# Antibody substitutions against a Methylobacterium DUF6894 protein

The target was a DUF6894 domain-containing protein from Methylobacterium, and the sequence used may be one domain of it. The site lay across its N-terminal residues, a strand, a loop and one face of a helix.

Target sequence: MPQRYFFNLVGPASAIEDPTGVEADTPDQAESEARAVITEMRASGDLPDLGAGWQLEIRDGSGRLVRSIPLG

Starting antibody Fv: VH: EVQLVESGGGLVQPGGSLRLSCAASGYTNIFFTMNWVRQAPGKGLEWMGWIYNVRGSTIYADSVKGRFTFSLDTSKSTAYLQMNSLRAEDTAVYYCARIQGAPIMDYWGQGTLVTVSS VL: DIQMTQSPSSLSASVGDRVTITCKASQNIGSFLAWYQQKPGKAPKALIYSASSLQSGVPYRFSGSGSGTDFTLTISSLQPEDFATYYCQQSGNQSYTFGQGTKVEIK

Structure prediction before any mutation:
């Protein structure tokens, strides 16, 4: 059954939260979508220079951390 | 401060088509949706759908699915609403509204009136 | 679709009154609920997100509560500028829904 996953960008002192999320059937699929988003935003120049220590956190609808992807 | 300006509203005959624009200026966020919300005269708010800049995904409300299409032109910071096969019940003020940062439409345009009548 | 039912549809109140508006979801939406204020001829204005978080610049007399299916907007002491129509909106799934609105009128 699909669940909603949120792709938050988290740094050492701040975060950029995903207020909308994406639907995925599994955590692995959610991670695949998150990696595609990172690639797409880098290619388009929409991913700002976040510096060291930033990562993309994948959380479910209850706020539980499911995955972390280092950006860097 | 994000500002949104809708344009393209007007009078159109049933069965006709119309394209609305929503130009955004000011602060941008990595994650946003542009939502389209309409309000028929004297009625409440009706959410029609959103387009998400993440992978360009869209969701349409059942009332407009198949007839309306959302798009984004990120180079112009503009969202578009293409309306086809218009009906009298589509007469409304059309708003664009942006969700970014928090899960709420915190930026709205002024609205543009679409009138569908013979 | 998740249906949102607001109560009451309208109410009359005096300046200084405590006003309570409720919103009921047809299924569990967790805390994915927002409240908006709309005055005639104007676009809606964001008030509360995530059921209880006050939007920046919104007076503290506004508060929200609830989770799951039952939600409440409270105005602790009504001011002249608060006479408006109020809407709830769910984002518990990706297909959002507004409530039908509650008109708050001067008594």

Numbering is sequential along each chain, with no antibody scheme applied. All structures, and the effect of every sequence change, came from computer prediction rather than measurement.

Initially, the heavy chain covered the target's Phe7, Leu9, loop stretch from Ile16 to Thr20, and helix residues Glu33, Val37 and Met41. The light chain met the target's Arg4, Phe6, Gly21 and Glu23. Each candidate was built on the best design so far and compared with it.

## 1. Light-chain position 91

Leucine in place of light-chain Ser91 probably impaired binding. The serine had made a backbone hydrogen bond to the target's Arg4. Leucine has the same backbone groups, so its bulk may have disturbed the loop presenting them, but the complex was too uncertain to tell. The serine stayed.

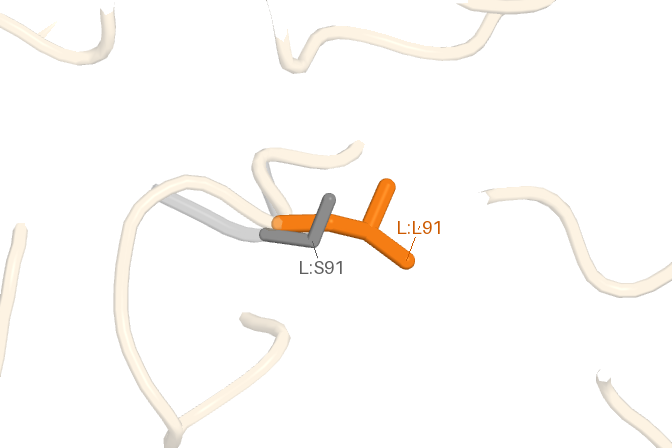
Leucine in place of light-chain Ser91, overlaid on the earlier pose, with the old side chain gray, the new one orange and no target residue (blue in these close-ups) near enough to draw. The close-ups each come from a single predicted structure, whose polar contacts are dashed; only those that persist from model to model count as bonds in the text.

## 2. Heavy-chain position 31

With glutamate in place of heavy-chain Phe31, binding was expected to decrease sharply. This CDR-H1 ring had rested against the target's Phe7, Leu9, Ile16, Glu17, Asp18 and Met41. No reliable pose emerged, but a negative charge would plausibly suit neither the hydrophobic residues nor the acids. The substitution was dropped.

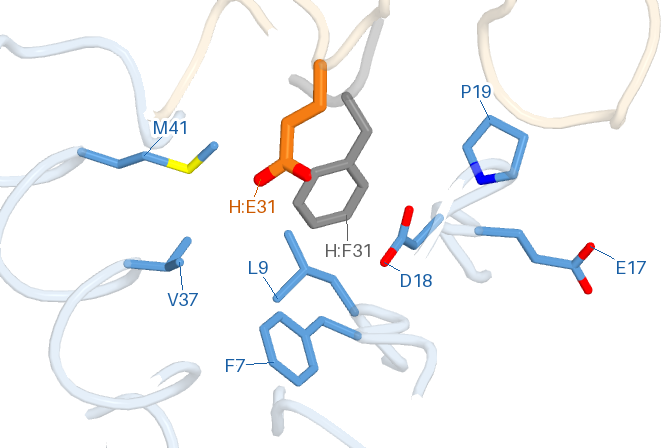
Glutamate in place of heavy-chain Phe31, overlaid on the earlier pose, with target residues including Phe7, Leu9, Asp18 and Met41.

## 3. Heavy-chain position 30

When serine was introduced in place of heavy-chain Ile30, predicted binding declined. Isoleucine had covered the target's Leu9, Ile16 and Met41. The candidate's placement was uncertain, though small, polar serine would presumably leave those nonpolar side chains less well buried. Isoleucine was retained.

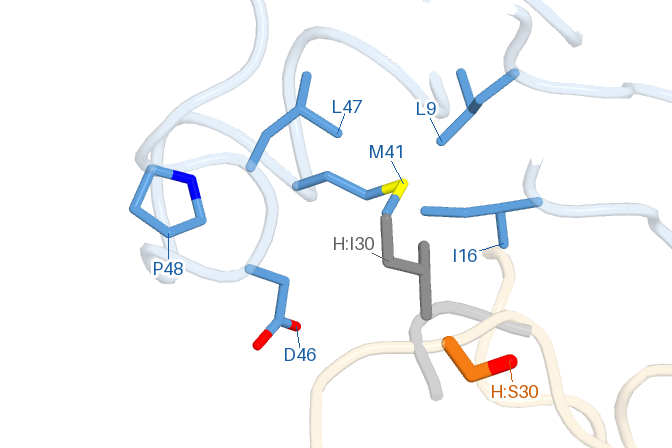
Serine in place of heavy-chain Ile30, with target residues including Leu9, Ile16 and Met41.

## 4. Heavy-chain position 52

Lysine in place of heavy-chain Tyr52 was predicted to be neutral for binding. The CDR-H2 tyrosine had hydrogen-bonded to the target's Asp18 and leaned on its Thr20. Lysine instead bonded to the backbone of target Gly21, forming no salt bridge despite its charge. Heavy-chain Phe31 also lost target Ile16, and heavy-chain Trp50 lost target Thr20. The exchange apparently balanced out, and tyrosine stayed.

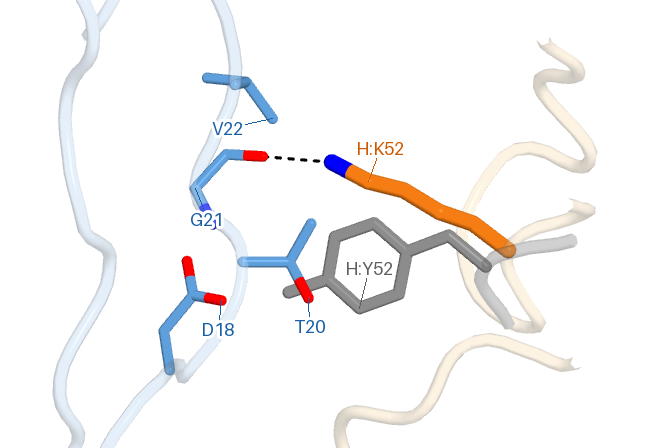
Lysine in place of heavy-chain Tyr52, with the target's Asp18, Thr20, Gly21 and Val22.

## 5. Heavy-chain position 31 and light-chain positions 32 and 93

After isoleucine was put in place of heavy-chain Phe31, and tyrosine in place of both light-chain Phe32 and Asn93, the binder showed a predicted gain in affinity. Isoleucine kept the target's Leu9, Ile16 and Asp18 but gave up its Phe7, Glu17 and Met41. Light-chain Tyr32 held on to target Phe6 and added Met1. Light-chain Tyr93 traded a backbone hydrogen bond to target Arg4 for contact with Met1 and Pro2.

Aromatic rings offer broad surfaces to methionine and proline, so covering the target's N-terminus may have helped, although no single substitution could be credited. All three were carried forward.

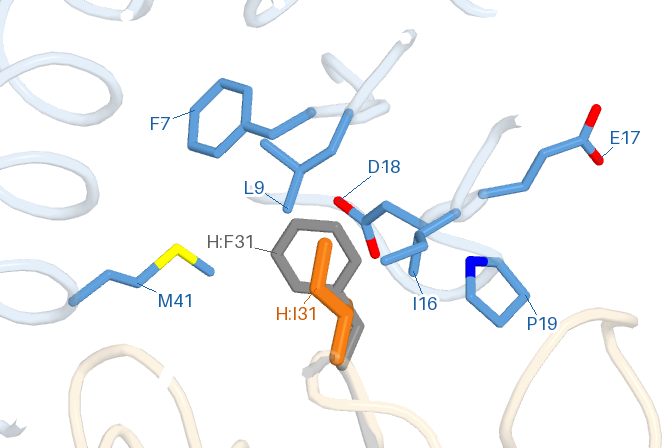
Isoleucine in place of heavy-chain Phe31, with target residues including Phe7, Leu9, Ile16 and Asp18.

## 6. Heavy-chain position 31 and light-chain position 93

With phenylalanine in place of heavy-chain Ile31 and serine in place of light-chain Tyr93, the modelled grip was weaker. Phenylalanine recovered its original contacts, and heavy-chain Ile30 gained the target's Met41 and Pro48. Serine bonded through its backbone to target Arg4 but left Met1 and Pro2. Light-chain Tyr32 also lost target Met1, and heavy-chain Pro103 lost target Pro19. Uncovering the N-terminus may have contributed, but the effects were not separable. Neither substitution was kept.

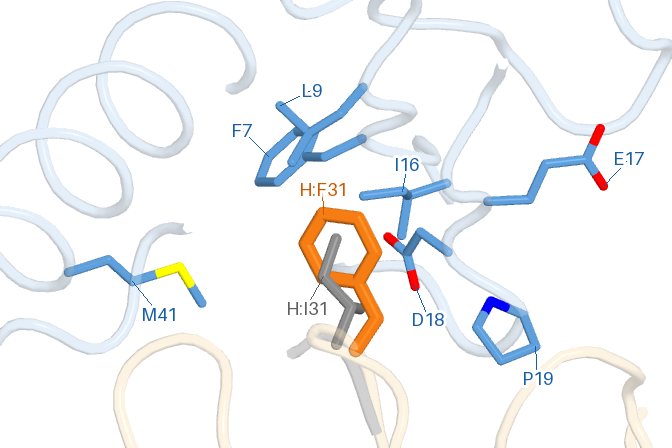
Phenylalanine in place of heavy-chain Ile31, with target residues including Phe7, Leu9, Ile16 and Met41.

## 7. Heavy-chain positions 32, 52 and 100

In the heavy chain, glycine in place of Phe32, arginine in place of Tyr52 and glutamate in place of Gln100 together probably impaired binding. Position 32 had no stable target contact either way, and position 100 only grazed the target's Pro19. Arginine turned the hydrogen bond with target Asp18 into a salt bridge and reached target Val22.

Elsewhere, heavy-chain Arg55 exchanged its salt bridge and packing with target Glu40 for a backbone hydrogen bond, and light-chain Tyr32 lost target Met1. These losses may have outweighed the new charge pair. The set was discarded.

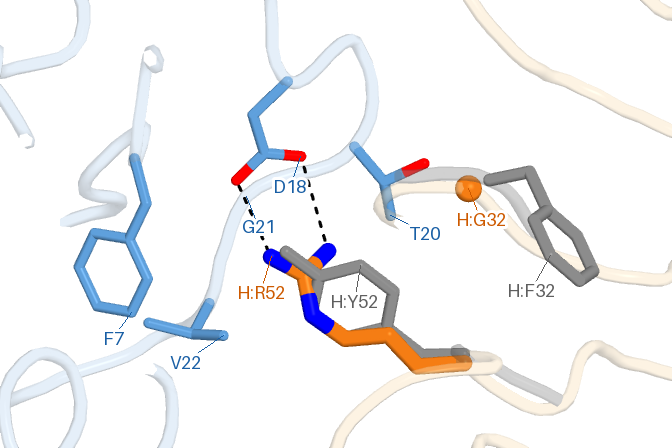
Arginine in place of heavy-chain Tyr52 and glycine in place of heavy-chain Phe32, with target residues including Asp18, Thr20 and Val22.

## 8. Heavy-chain position 31

Once phenylalanine alone was put in place of heavy-chain Ile31, binding was expected to fall steeply. Isoleucine had touched the target's Leu9, Ile16 and Asp18, whereas this candidate could not be placed reliably. The starting design had accommodated the same ring, so the contacts did not explain the drop. Isoleucine remained.

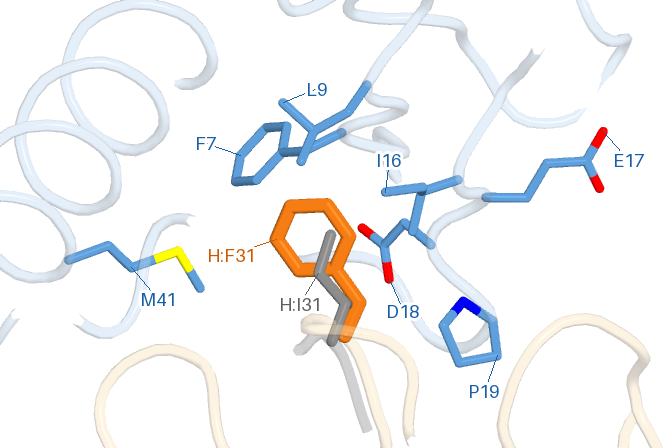
Phenylalanine in place of heavy-chain Ile31, with target residues including Leu9, Ile16 and Asp18.

## 9. Heavy-chain positions 31 and 52

When phenylalanine in place of Ile31 and arginine in place of Tyr52 were introduced into the heavy chain, predicted binding improved. The ring kept the target's Leu9 and Asp18 and exchanged its Ile16 for Phe7. Arginine formed a salt bridge with target Asp18 and a hydrogen bond to Thr20. Heavy-chain Ile30 gained target Met41 and Pro48, while heavy-chain Arg55 shifted from target Glu40 toward Glu33.

Candidate 8 differed only in lacking this arginine, so arginine made the difference alongside Phe31, plausibly because its guanidinium group could engage an acid and a hydroxyl at once. Candidate 7 showed that it did not guarantee a gain. Both substitutions entered the best design so far.

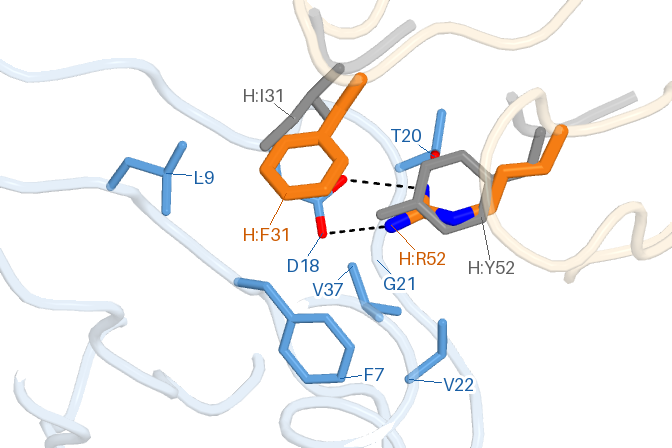
Phenylalanine in place of heavy-chain Ile31 and arginine in place of heavy-chain Tyr52, with target residues including Phe7, Leu9, Asp18 and Thr20.

## 10. Light-chain position 91

Applied to this binder, leucine in place of light-chain Ser91 was predicted to be strongly detrimental. The backbone hydrogen bond to the target's Arg4 faded to a marginal contact. Light-chain Tyr32 lost target Met1 and light-chain Tyr93 lost target Pro2, suggesting that the larger side chain unsettled both CDR-L1 and CDR-L3. Serine was again retained.

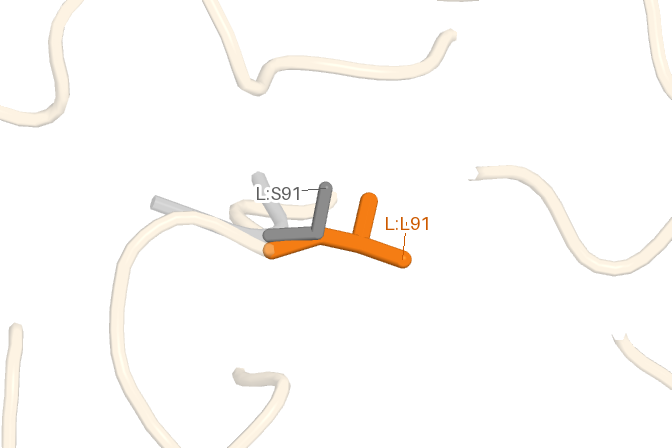
Leucine in place of light-chain Ser91, with no target residue near enough to draw.

## 11. Heavy-chain position 101 and light-chain positions 29 and 32

After tyrosine was put in place of heavy-chain Gly101, alanine in place of light-chain Ile29 and leucine in place of light-chain Tyr32, predicted affinity fell heavily. The glycine had skimmed the target's Pro19 and the isoleucine its Met1, while the old tyrosine had covered its Met1 and Phe6. With no dependable pose, losing that ring, crowding CDR-H3 and loosening CDR-L1 all remained possible causes. None was kept.

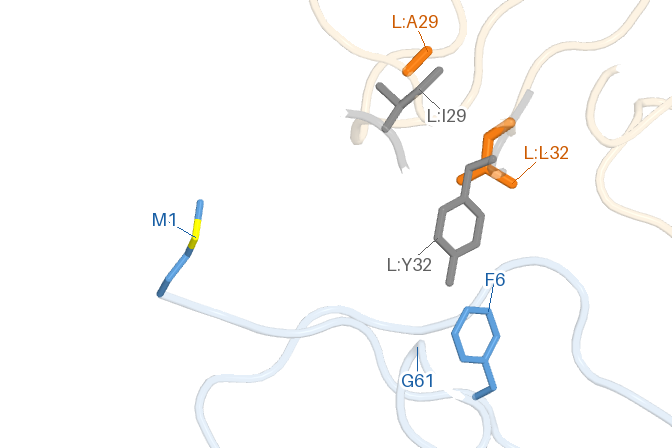
Leucine in place of light-chain Tyr32 and alanine in place of light-chain Ile29, with the target's Met1, Phe6 and Gly61.

## 12. Heavy-chain position 29 and light-chain position 30

With histidine in place of heavy-chain Asn29 and valine in place of light-chain Gly30, the binder was predicted to hold the target less well. Histidine, like asparagine, only brushed the target's Ile16 and Glu17. Valine lost glycine's faint contact with target Met1, and light-chain Tyr32 and Tyr93 both left that methionine too. New contacts with the target's Thr20, Gly21 and Val22 apparently did not compensate. The pair was dropped.

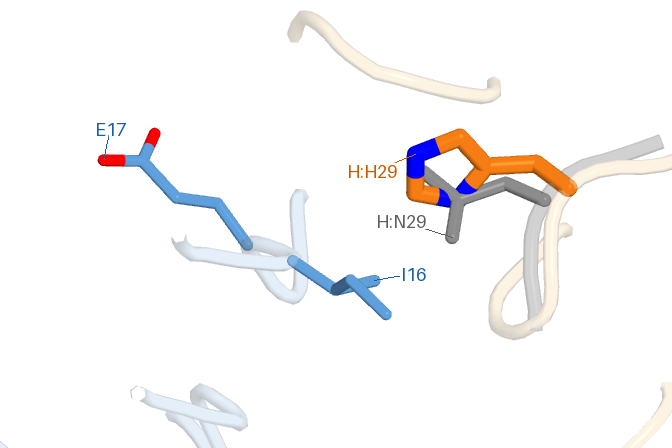
Histidine in place of heavy-chain Asn29, with the target's Ile16 and Glu17.

## 13. Heavy-chain position 103

Valine in place of heavy-chain Pro103 probably impaired binding severely. Proline had made only slight contact with the target's Pro19, and the candidate had no trustworthy pose. Proline restricts the backbone, so it may have mattered mainly for shaping CDR-H3. It stayed.

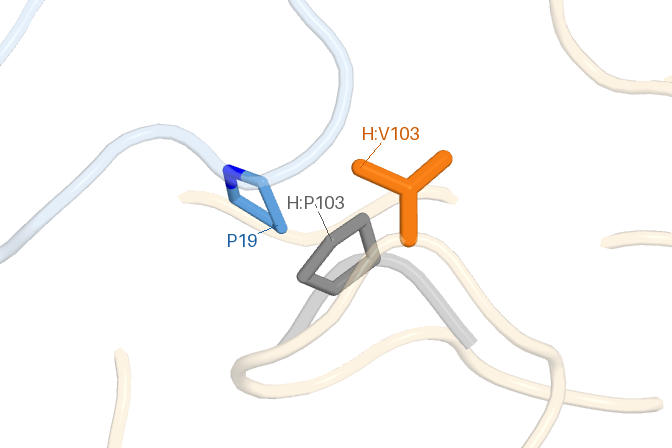
Valine in place of heavy-chain Pro103, with the target's Pro19.

## 14. Light-chain position 96

With glutamate in place of light-chain Tyr96, binding was expected to decrease greatly. Tyrosine had just reached the target's Thr20, while glutamate approached its Arg4 without forming a salt bridge. The backbone hydrogen bond to that arginine moved from light-chain Gly92 to Tyr93, and light-chain Tyr32 and Tyr93 both lost target Met1. The old ring may have supported CDR-L3 in a way that an unpaired charge could not. It was retained.

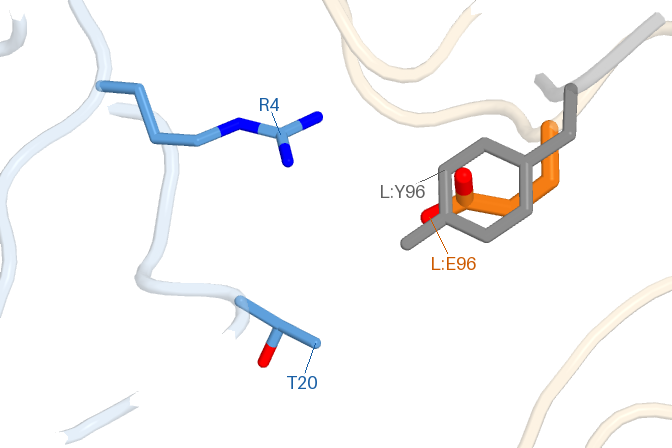
Glutamate in place of light-chain Tyr96, with the target's Arg4 and Thr20.

## 15. Heavy-chain position 102

When aspartate was introduced in place of heavy-chain Ala102, predicted binding held steady. Both residues lay at the fringe of the target's Pro19, and no other contacts changed. The side chain may have been exposed enough to keep its charge in water. Alanine stayed.

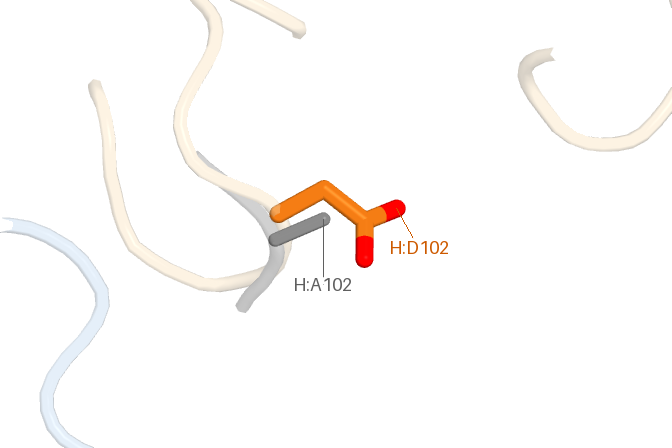
Aspartate in place of heavy-chain Ala102, with no target residue near enough to draw.

## 16. Heavy-chain position 32

Glycine in place of heavy-chain Phe32 was predicted to be beneficial. The ring had made no lasting target contact, and glycine only grazed the target's Pro19, but its neighbours changed. Heavy-chain Asn29 gained a hydrogen bond to the backbone of target Glu17, while heavy-chain Phe31 regained target Ile16 and made a backbone hydrogen bond to Thr20. Contacts with the target's Pro48, Met41 and Glu33 were trimmed.

Removing the ring may have let CDR-H1 settle against the target loop. Since candidate 7 also carried this glycine, the benefit seemed to depend on its surroundings. It was carried forward.

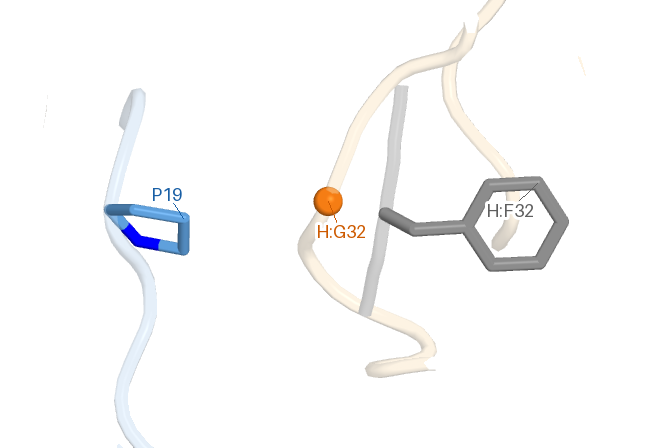
Glycine in place of heavy-chain Phe32, with the target's Pro19.

## 17. Heavy-chain position 52 and light-chain position 28

After glutamine was put in place of heavy-chain Arg52 and methionine in place of light-chain Asn28, the binder showed a large predicted loss in affinity. Arginine had engaged the target's Asp18, Thr20 and Val22, whereas asparagine had scarcely reached its Met1. Neutral glutamine cannot form a salt bridge, making it the likelier cause, but the pose was unresolved and neither substitution was isolated. Both were discarded.

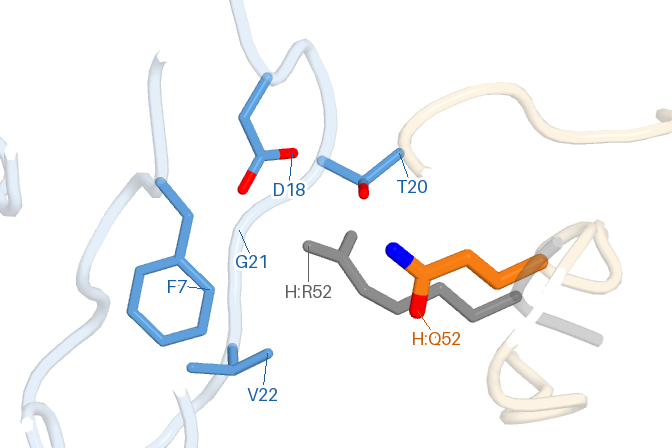
Glutamine in place of heavy-chain Arg52, with target residues including Asp18, Thr20 and Val22.

## 18. Heavy-chain positions 32, 52 and 101

With tyrosine in place of Gly32, lysine in place of Arg52 and threonine in place of Gly101, all in the heavy chain, the modelled grip was much weaker. Tyrosine found no stable target contact, and threonine stayed marginal to the target's Pro19. As in candidate 4, lysine bonded to the backbone of target Gly21, here giving up arginine's contacts with Asp18, Thr20 and Val22. The CDR-H1 contacts gained in candidate 16 also vanished. Either set of losses could have contributed, and none of the substitutions was kept.

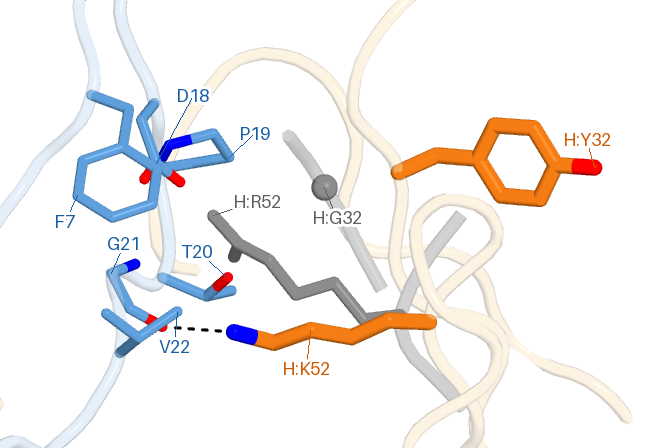
Lysine in place of heavy-chain Arg52 and tyrosine in place of heavy-chain Gly32, with target residues including Asp18, Thr20 and Gly21.

## The final design

Candidate 16 was the best overall, with a confidently modelled interface and far better predicted binding than the start. It differed from the start by heavy-chain Gly32 and Arg52 and light-chain Tyr32 and Tyr93.

Final sequence: VH: EVQLVESGGGLVQPGGSLRLSCAASGYTNIFGTMNWVRQAPGKGLEWMGWIRNVRGSTIYADSVKGRFTFSLDTSKSTAYLQMNSLRAEDTAVYYCARIQGAPIMDYWGQGTLVTVSS VL: DIQMTQSPSSLSASVGDRVTITCKASQNIGSYLAWYQQKPGKAPKALIYSASSLQSGVPYRFSGSGSGTDFTLTISSLQPEDFATYYCQQSGYQSYTFGQGTKVEIK

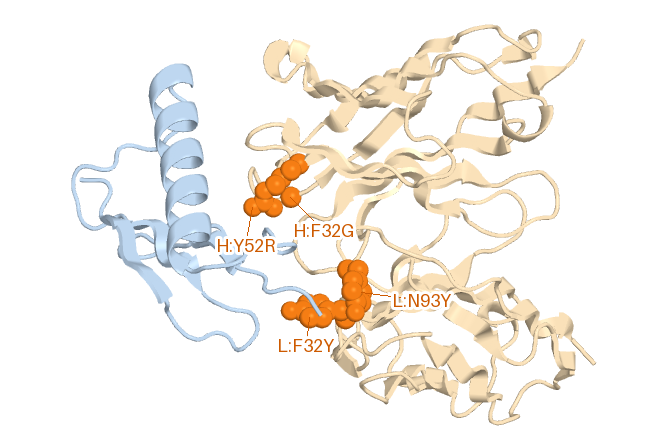
The whole final complex, with the target pale blue, the binder pale orange and the side chains that differ from the start as orange spheres.

## What the predictions favored against this target

The predictions favored hydrophobic side chains at heavy-chain positions 30 and 31, over the target's Phe7, Leu9, Ile16 and Met41. Isoleucine served at 30, while the choice of phenylalanine or isoleucine at 31 depended on the rest of the design. Alongside Phe31, they favored arginine at heavy-chain 52, facing target Asp18 and Thr20, and then glycine at heavy-chain 32. Heavy-chain Val54 and Arg55 met the target's helix and Ile99 its loop, though none was varied.

In the light chain, they favored designs with tyrosines at 32 and 93 covering the target's Met1 and Pro2, and a small serine at 91, whose backbone joined that of Gly92 in bonding to target Arg4.

They disfavored serine at heavy-chain 30, glutamate at heavy-chain 31 or light-chain 96, leucine at light-chain 91 and valine at heavy-chain 103. Heavy-chain Pro103 and light-chain Tyr96 hardly contacted the target, yet replacing either carried a large predicted cost, so sparse contact alone did not make a position safe to change.